The target was the metal-sulfur cluster assembly factor from Coprothermobacter.

Target sequence: MEVYVVEFKPLYKQDAKSEEEMKVFEALEGVIDPEIGFDVVNLGLIYGLEVTDQSVNVKMTMTFAGCPLMDYMVSQVREILKSLAIRPEVNVDLVFEPAWTPEFINPAIMNPEAAK

Starting minibinder sequence: GFNVLEFFKKLSEKQKDEIMEILEEVGPDDEEEIMRRFNRFLKKNFPDVAKMLSPEFKKIVFKLLVLIIRYERRAQNQ

Folding the sequences together gives this model.
């Protein structure tokens, strides 16, 4: 019997399940990693998003576990979601499983079009 | 079309060093000079890529290559 393992995939804006989730992703696109110059959504750093009646809950990661910008990035995510004010509570969990890999970067930015 | 990870696999270690040296010598704030040097790198080493990519895509490609090089080198040091 073969066991099929569903591969992990981070969340991108196209994964929004509601207008409220879309607003969350749009806000998160405003949080830029200052060393890389890309936002946390397109980098594939958003691992989970849940909007409950009382809270916006985000699971996120960093490009590596020893990143010196971790506290800064988490605080920027928390602040931008608080300013969005769609719920009274904002919870941001920093997780490292699964470990981030460049394959998590949004394919839309890894395959830029060279259209004529 | 063009894929940054596939392109990354074509880079020699010397070419990866050249890419990182652009950022180290110029610094992150002078994007115009970074792109001038990256264009020169592409024209020398990958002329078809240099012709194919728009200036905006070259900027994206450079940033992603730096990220991937750093990721690879951190993995090698562990």
């Amino acid at each position: 019997m073969e066991v099929y393992v569903v591969e992990f995939k981070p969340l991108y804006k196209q994964d929004a399940k509601s207008e409220e989730e879309m607003k969350v992703f749009e806000a998160l696109e405003g949080v830029i990693d200052p060393e890389i110059g890309f936002d946390v959504v397109n980098l594939g750093l958003i691992y989970g998003l849940e909007v409950t009646d009382q809270s916006v809950n985000v699971k996120m990661t960093m490009t590596f576990a020893g990143c010196p910008l971790m506290d800064y990035m988490v605080s920027q995510v928390r602040e931008i979601l608080k300013s969005l004010a769609i719920r009274p509570e904002v919870n941001v969990d920093l997780v490292f499983e699964p470990a981030w890999t460049p394959e998590f970067i949004n394919p839309a930015i890894m395959n830029p079009e060279a259209a004529k | 079309g063009f894929n940054v990870l596939e392109f990354f696999k074509k880079l020699s270690e010397k070419q990866k060093d050249e890419i990182m040296e652009i950022l180290e010598e110029v610094g992150p704030d002078d994007e115009e000079e970074i792109m001038r040097r990256f264009n020169r790198f592409l024209k020398k080493n990958f002329p078809d890529v240099a012709k194919m990519l728009s200036p905006e895509f070259k900027k994206i490609v450079f940033k992603l290559l730096v990220l991937i090089i750093r990721y690879e080198r951190r993995a090698q040091n562990q």

All structures and binding effects described here came from computation, and none was measured.

The first variant carried L5V, in helix 1 of the binder, and the modelled interaction got weaker. Leucine had rested against target residues E103 and M110, which the shorter valine only grazed. Nearby, binder N3 lost its hydrogen bond to target N111. Leucine's reach probably helped to seat this end of the binder. The starting design remained the running best.

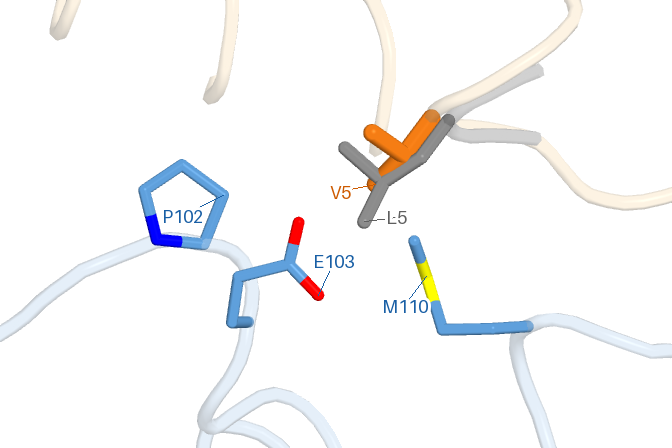
L5V beside target P102, E103 and M110, with the old side chain in gray, the new one in orange and target residues in blue. These views use one predicted model apiece and draw its polar contacts as dashes; some don't hold up in repeat predictions, and the text doesn't count them.

Next came Y71W, in binder helix 5, and predicted affinity rose. Tyrosine had lain against target W100, T101 and P102. Tryptophan kept that packing and added a hydrogen bond to the backbone of W100. Its indole offers a broad, flat face together with an NH donor, a pairing that appeared to suit this stretch of the target. Y71W was carried forward into the running best.

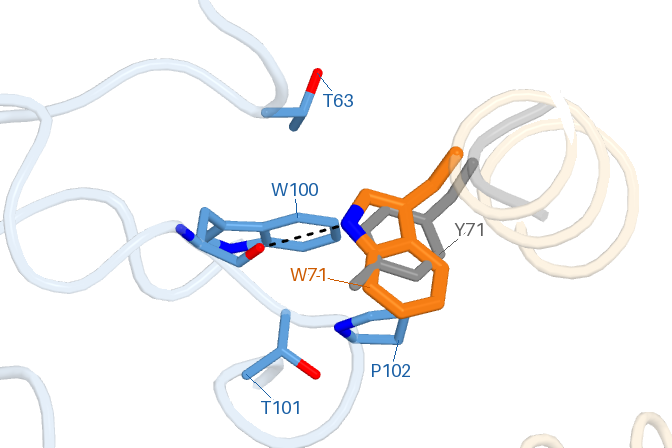
Y71W with target residues T63, W100, T101 and P102.

At the same position, W71F was predicted to be harmful. Phenylalanine still met target W100, T101 and P102, but its ring has no donor, and the hydrogen bond to the W100 backbone disappeared. Binder N3 also lost both its hydrogen bond and its packing with target N111. An aromatic ring alone seemed unable to replace the indole, and W71 stayed.

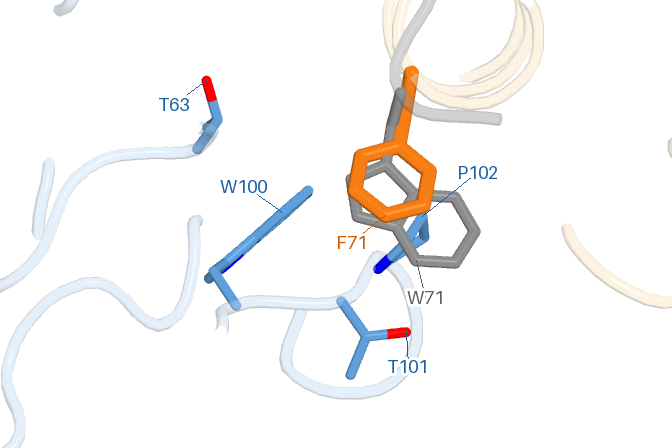
W71F shown against target T63, W100, T101 and P102.

With L67F, one turn earlier in helix 5, predicted affinity hardly moved. Leucine had contacted target I36, T63 and W100, and phenylalanine extended this to E35 and L43. Elsewhere, binder K9 gained a salt bridge with target E103, binder I60 came away from target F38, and binder W71 switched its hydrogen bond from the backbone of target W100 to that of T63. The gains and losses may have cancelled. The running best kept L67.

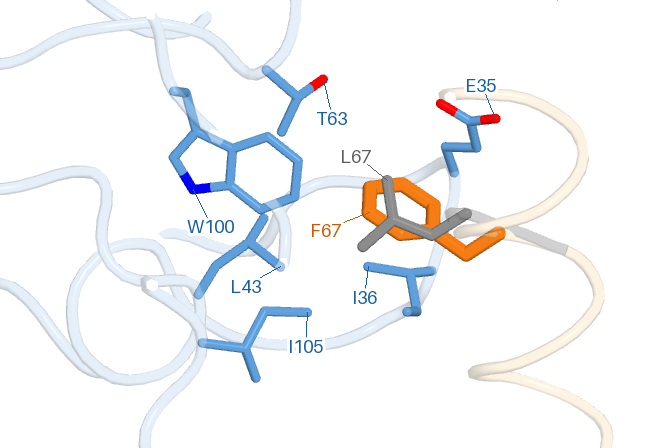
L67F among target E35, I36, L43, T63, W100 and I105.

The mutation W71H made the modelled interface deteriorate. Histidine preserved the hydrogen bond to the backbone of target W100 and the packing with W100 and P102, but it no longer covered T101. This suggested that the hydrogen bond was only part of tryptophan's value, and that the area of the ring mattered as well.

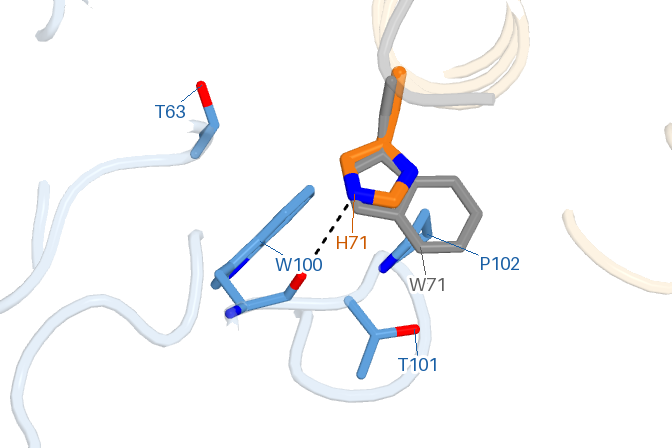
W71H near target residues T63, W100, T101 and P102.

Back in helix 1, L5E caused predicted affinity to fall sharply. In the running best, leucine lay against target E103, so the mutation placed one negative charge close to another. Binder N3 also stopped packing against target N111. Repulsion, added to the loss of a nonpolar contact, was the likely cause: a leucine can lean on a glutamate's carbon chain without that electrostatic cost.

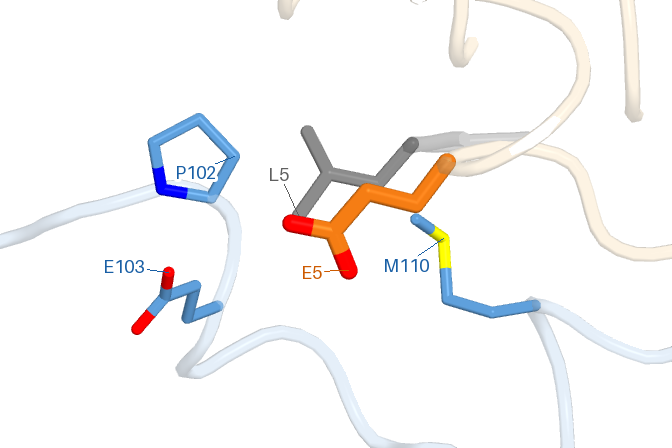
L5E alongside target P102, E103 and M110.

N3E, in the binder's N-terminal loop, was predicted to be harmless. Asparagine had packed against target N111 and hydrogen-bonded to it, whereas glutamate made only glancing contact with M110 and N111. Since that loss had no clear cost, the N3 side chain probably contributed little, and its lost contacts were a doubtful explanation for the earlier setbacks. The running best was unchanged.

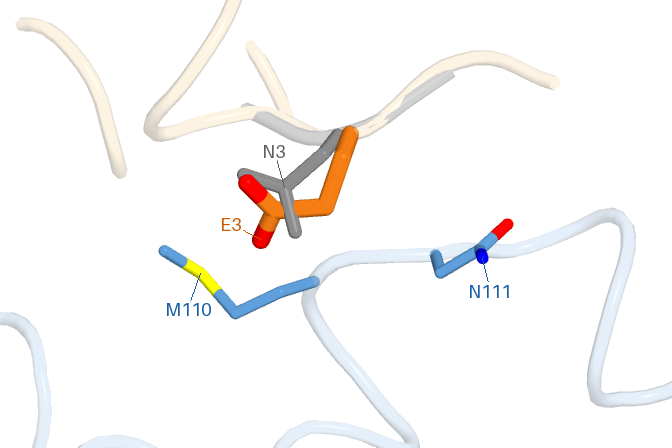
N3E next to target M110 and N111.

The following variant introduced W71M, and the modelled interaction became much weaker. Tryptophan had supplied a hydrogen bond and packing along target W100 to P102. With methionine, the binder could not be placed reliably on the target, so no new contacts could be described. A flexible chain with neither ring nor donor was presumably a poor substitute.

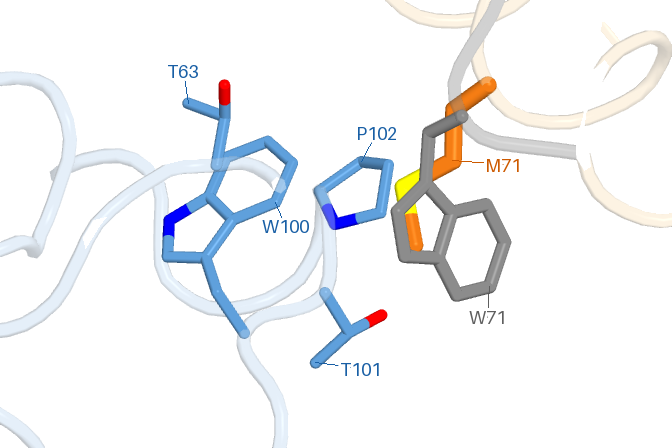
W71M with target T63, W100, T101 and P102.

W71L was predicted to be very harmful. Here too the binding arrangement was too uncertain to interpret. Leucine is strongly hydrophobic, so hydrophobicity alone did not appear to satisfy the target surface around W100 and P102. Taken together, the substitutions at binder position 71 pointed to a need for a flat ring: smaller aromatic residues fell short of tryptophan, and the two nonaromatic ones fell far short.

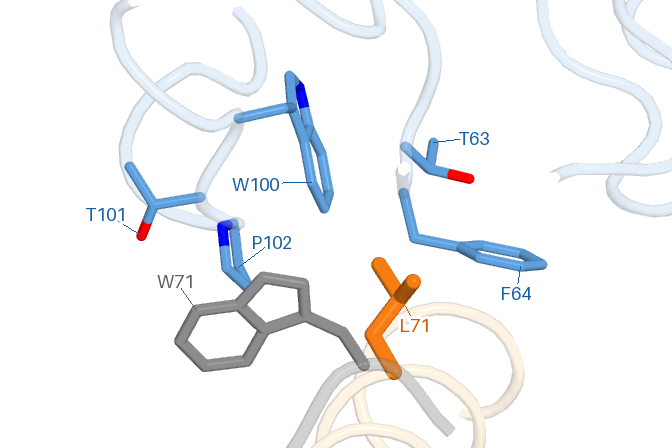
L71 of the W71L variant near target T63, F64, W100, T101 and P102.

When L64W was made in helix 5, the modelled interface deteriorated severely. Leucine had sat in a hydrophobic patch formed by target F38, I109 and M110. Tryptophan touched these and also L43 and I105, but binder V4 lost its backbone-to-backbone hydrogen bond with target M110, and binder N3 lost its packing with N111. The bulky indole may have pushed the binder's N-terminal segment out of position, at a cost its extra contacts could not repay.

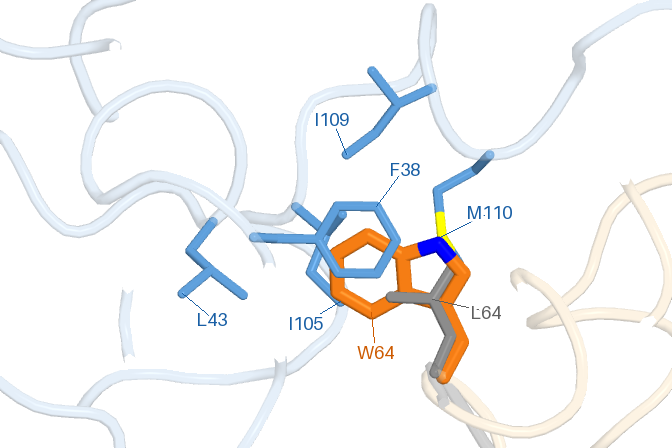
L64W among target F38, L43, I105, I109 and M110.

K14T, in binder helix 2, left predicted affinity about where it was. Neither lysine nor threonine made lasting contact with the target, which probably explained why removing the charge mattered so little. The mutation was not retained.

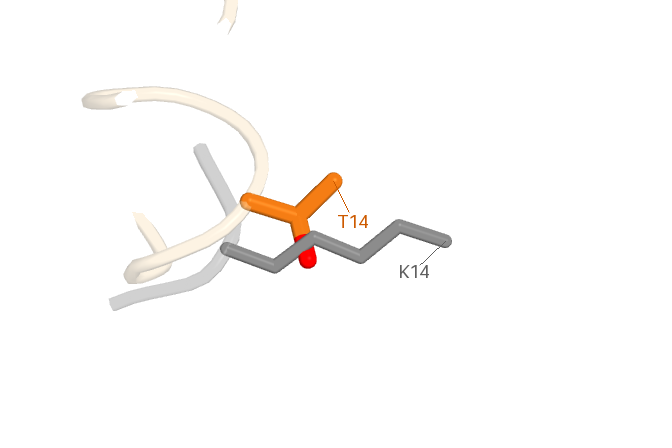
K14T, with no target residue close enough to be drawn.

In the same helix, E21Q was predicted to be harmless. It exchanged a carboxylate for a neutral amide of similar size, and neither side chain engaged the target consistently. The running best kept E21.

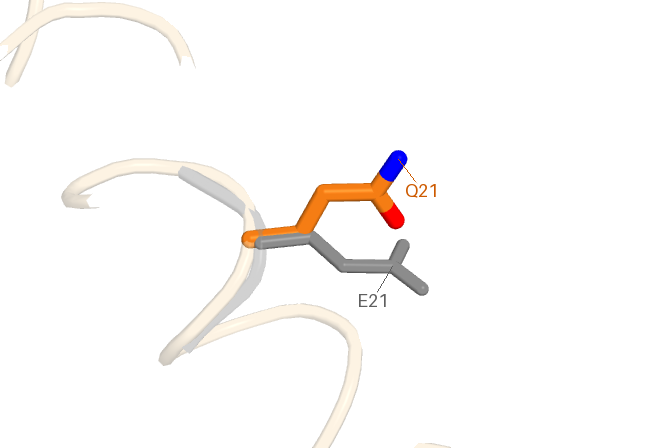
E21Q, with no target residue within drawing distance.

The next mutation was F2Y, in the N-terminal loop, and predicted affinity fell. Phenylalanine had only brushed target M110, N111, P112 and E113, and tyrosine brushed the same stretch except for E113. Such faint contacts did not explain why the added hydroxyl was unfavorable.

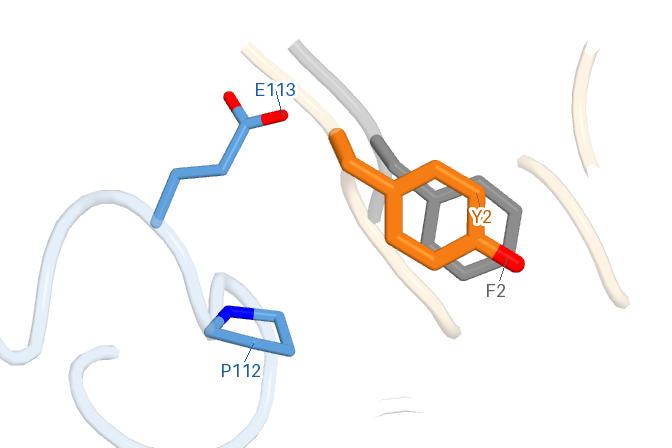
F2Y beside target P112 and E113.

With L67K, the modelled interaction got far weaker. Lysine formed salt bridges with target D33 and E35 and still lay against I36 and T63, but it gave up leucine's contact with W100. Moving a charged group out of water and into a partly nonpolar site is costly, and the salt bridges apparently could not offset that cost together with the lost packing.

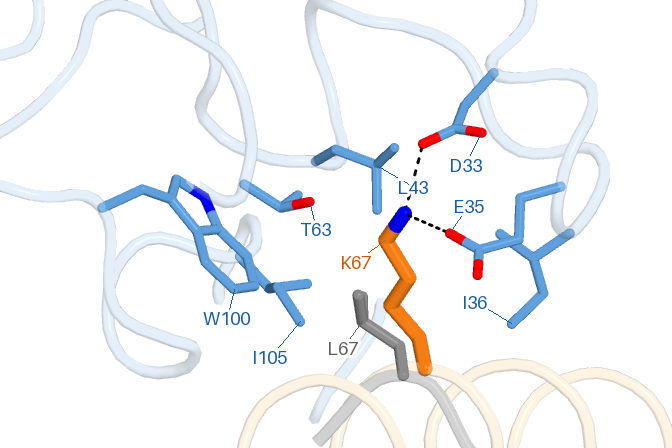
L67K surrounded by target D33, E35, I36, L43, T63, W100 and I105.

L5A brought a large fall in predicted affinity. Where leucine had packed against target E103, alanine's methyl group scarcely reached P102 and E103. Binder N3 lost its hydrogen bond and packing with target N111, while binder F57 picked up a contact with target A115. Valine had been harmful and the still smaller alanine was very harmful, which suggested that position 5 needed a nonpolar side chain of sufficient length.

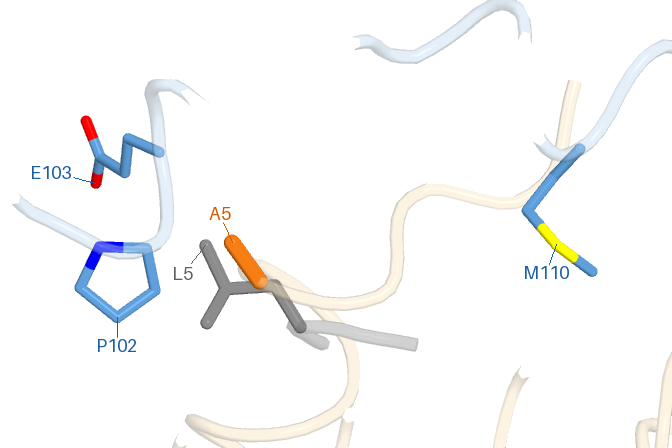
L5A facing target P102, E103 and M110.

The variant with L67W showed a marked deterioration of the modelled interface. Tryptophan contacted target I36, T63 and W100, just as leucine had. The changes elsewhere matched those of L67F: binder K9 paired with target E103, binder I60 left target F38, and the hydrogen bond from binder W71 moved to the backbone of target T63. Because phenylalanine had been tolerated, these shifts alone could not account for the result. The larger indole may simply have fitted with more strain.

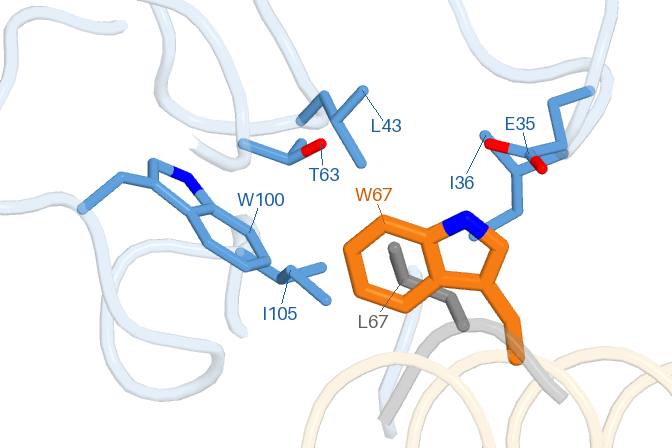
L67W among target E35, I36, L43, T63, W100 and I105.

F57V, earlier in helix 5, made the modelled interaction stronger. Both phenylalanine and valine rested on target P112, so the contacts offered no clear reason for the gain. One possibility was that the compact valine met the proline without requiring room for a large ring. F57V joined Y71W in the running best.

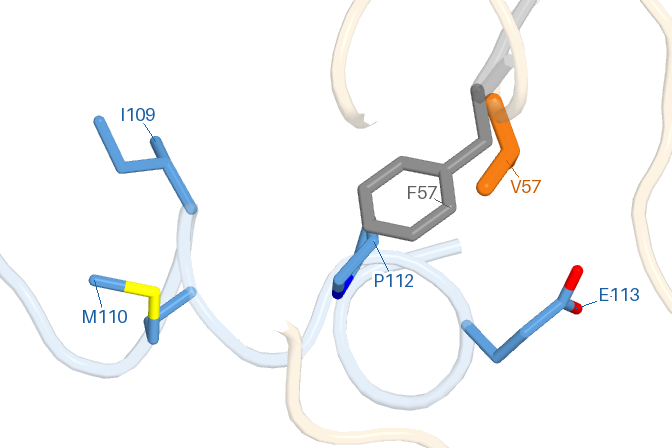
F57V near target I109, M110, P112 and E113.

On that background, G1S made no appreciable difference to predicted affinity. The binder's first residue had no persistent contact with the target as either glycine or serine, so the new hydroxyl apparently found no partner there. Glycine was kept.

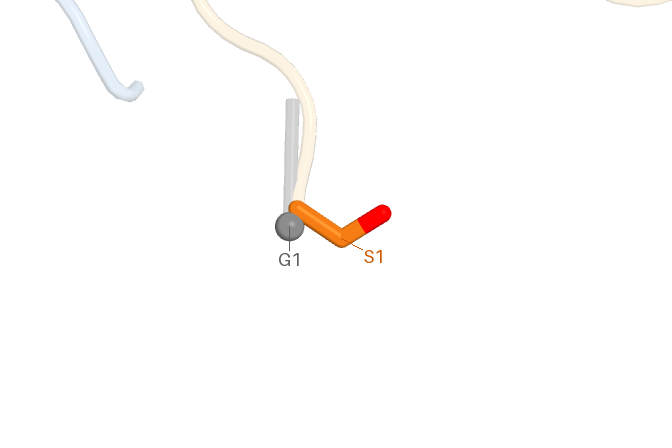
G1S, with no target residue near enough to show.

K43E, in binder helix 3, was predicted to be harmless. Although the mutation reversed a charge, neither side chain held a stable contact with the target, and the charge was probably too remote to matter. It was not carried forward.

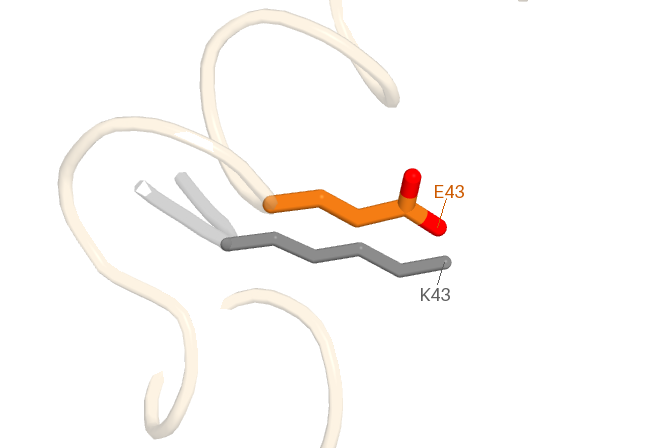
K43E, with no target residue close enough to appear.

The best design overall combined Y71W and F57V. Its predicted binding was far stronger than that of the starting design, and its interface was modelled with confidence.

Final sequence: GFNVLEFFKKLSEKQKDEIMEILEEVGPDDEEEIMRRFNRFLKKNFPDVAKMLSPEVKKIVFKLLVLIIRWERRAQNQ

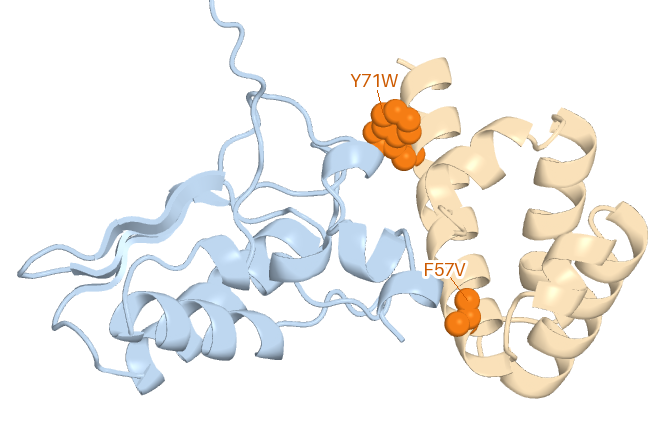
The whole final complex, with the target in pale blue, the binder in pale orange and the side chains changed by F57V and Y71W as orange spheres.

The predictions favored a binder that laid the largely hydrophobic face of helix 5 across the target. At binder position 71 they preferred tryptophan, whose broad ring covered target W100, T101 and P102 while hydrogen-bonding to the W100 backbone. Position 67, against target I36, T63 and W100, accepted leucine or phenylalanine. Leucine suited position 64, against target F38, I105 and M110 in the final design, and valine was preferred to phenylalanine at position 57, against target P112. Binder I60, I68 and R74 added packing with target F38, P102 and F64 respectively, and binder L53 met target E113, but these positions were never varied.

The binder's N-terminal segment provided a second area of contact. There the predictions favored leucine at position 5, long and nonpolar enough to lie against target E103 and M110, and the backbone hydrogen bond between binder V4 and target M110 appeared worth preserving. They disfavored short or acidic residues at position 5, tyrosine at 2, tryptophan at 64 or 67, lysine at 67, and smaller rings or, above all, nonaromatic side chains at 71. The substitutions tried at binder positions 1, 3, 14, 21 and 43 left predicted binding essentially unchanged.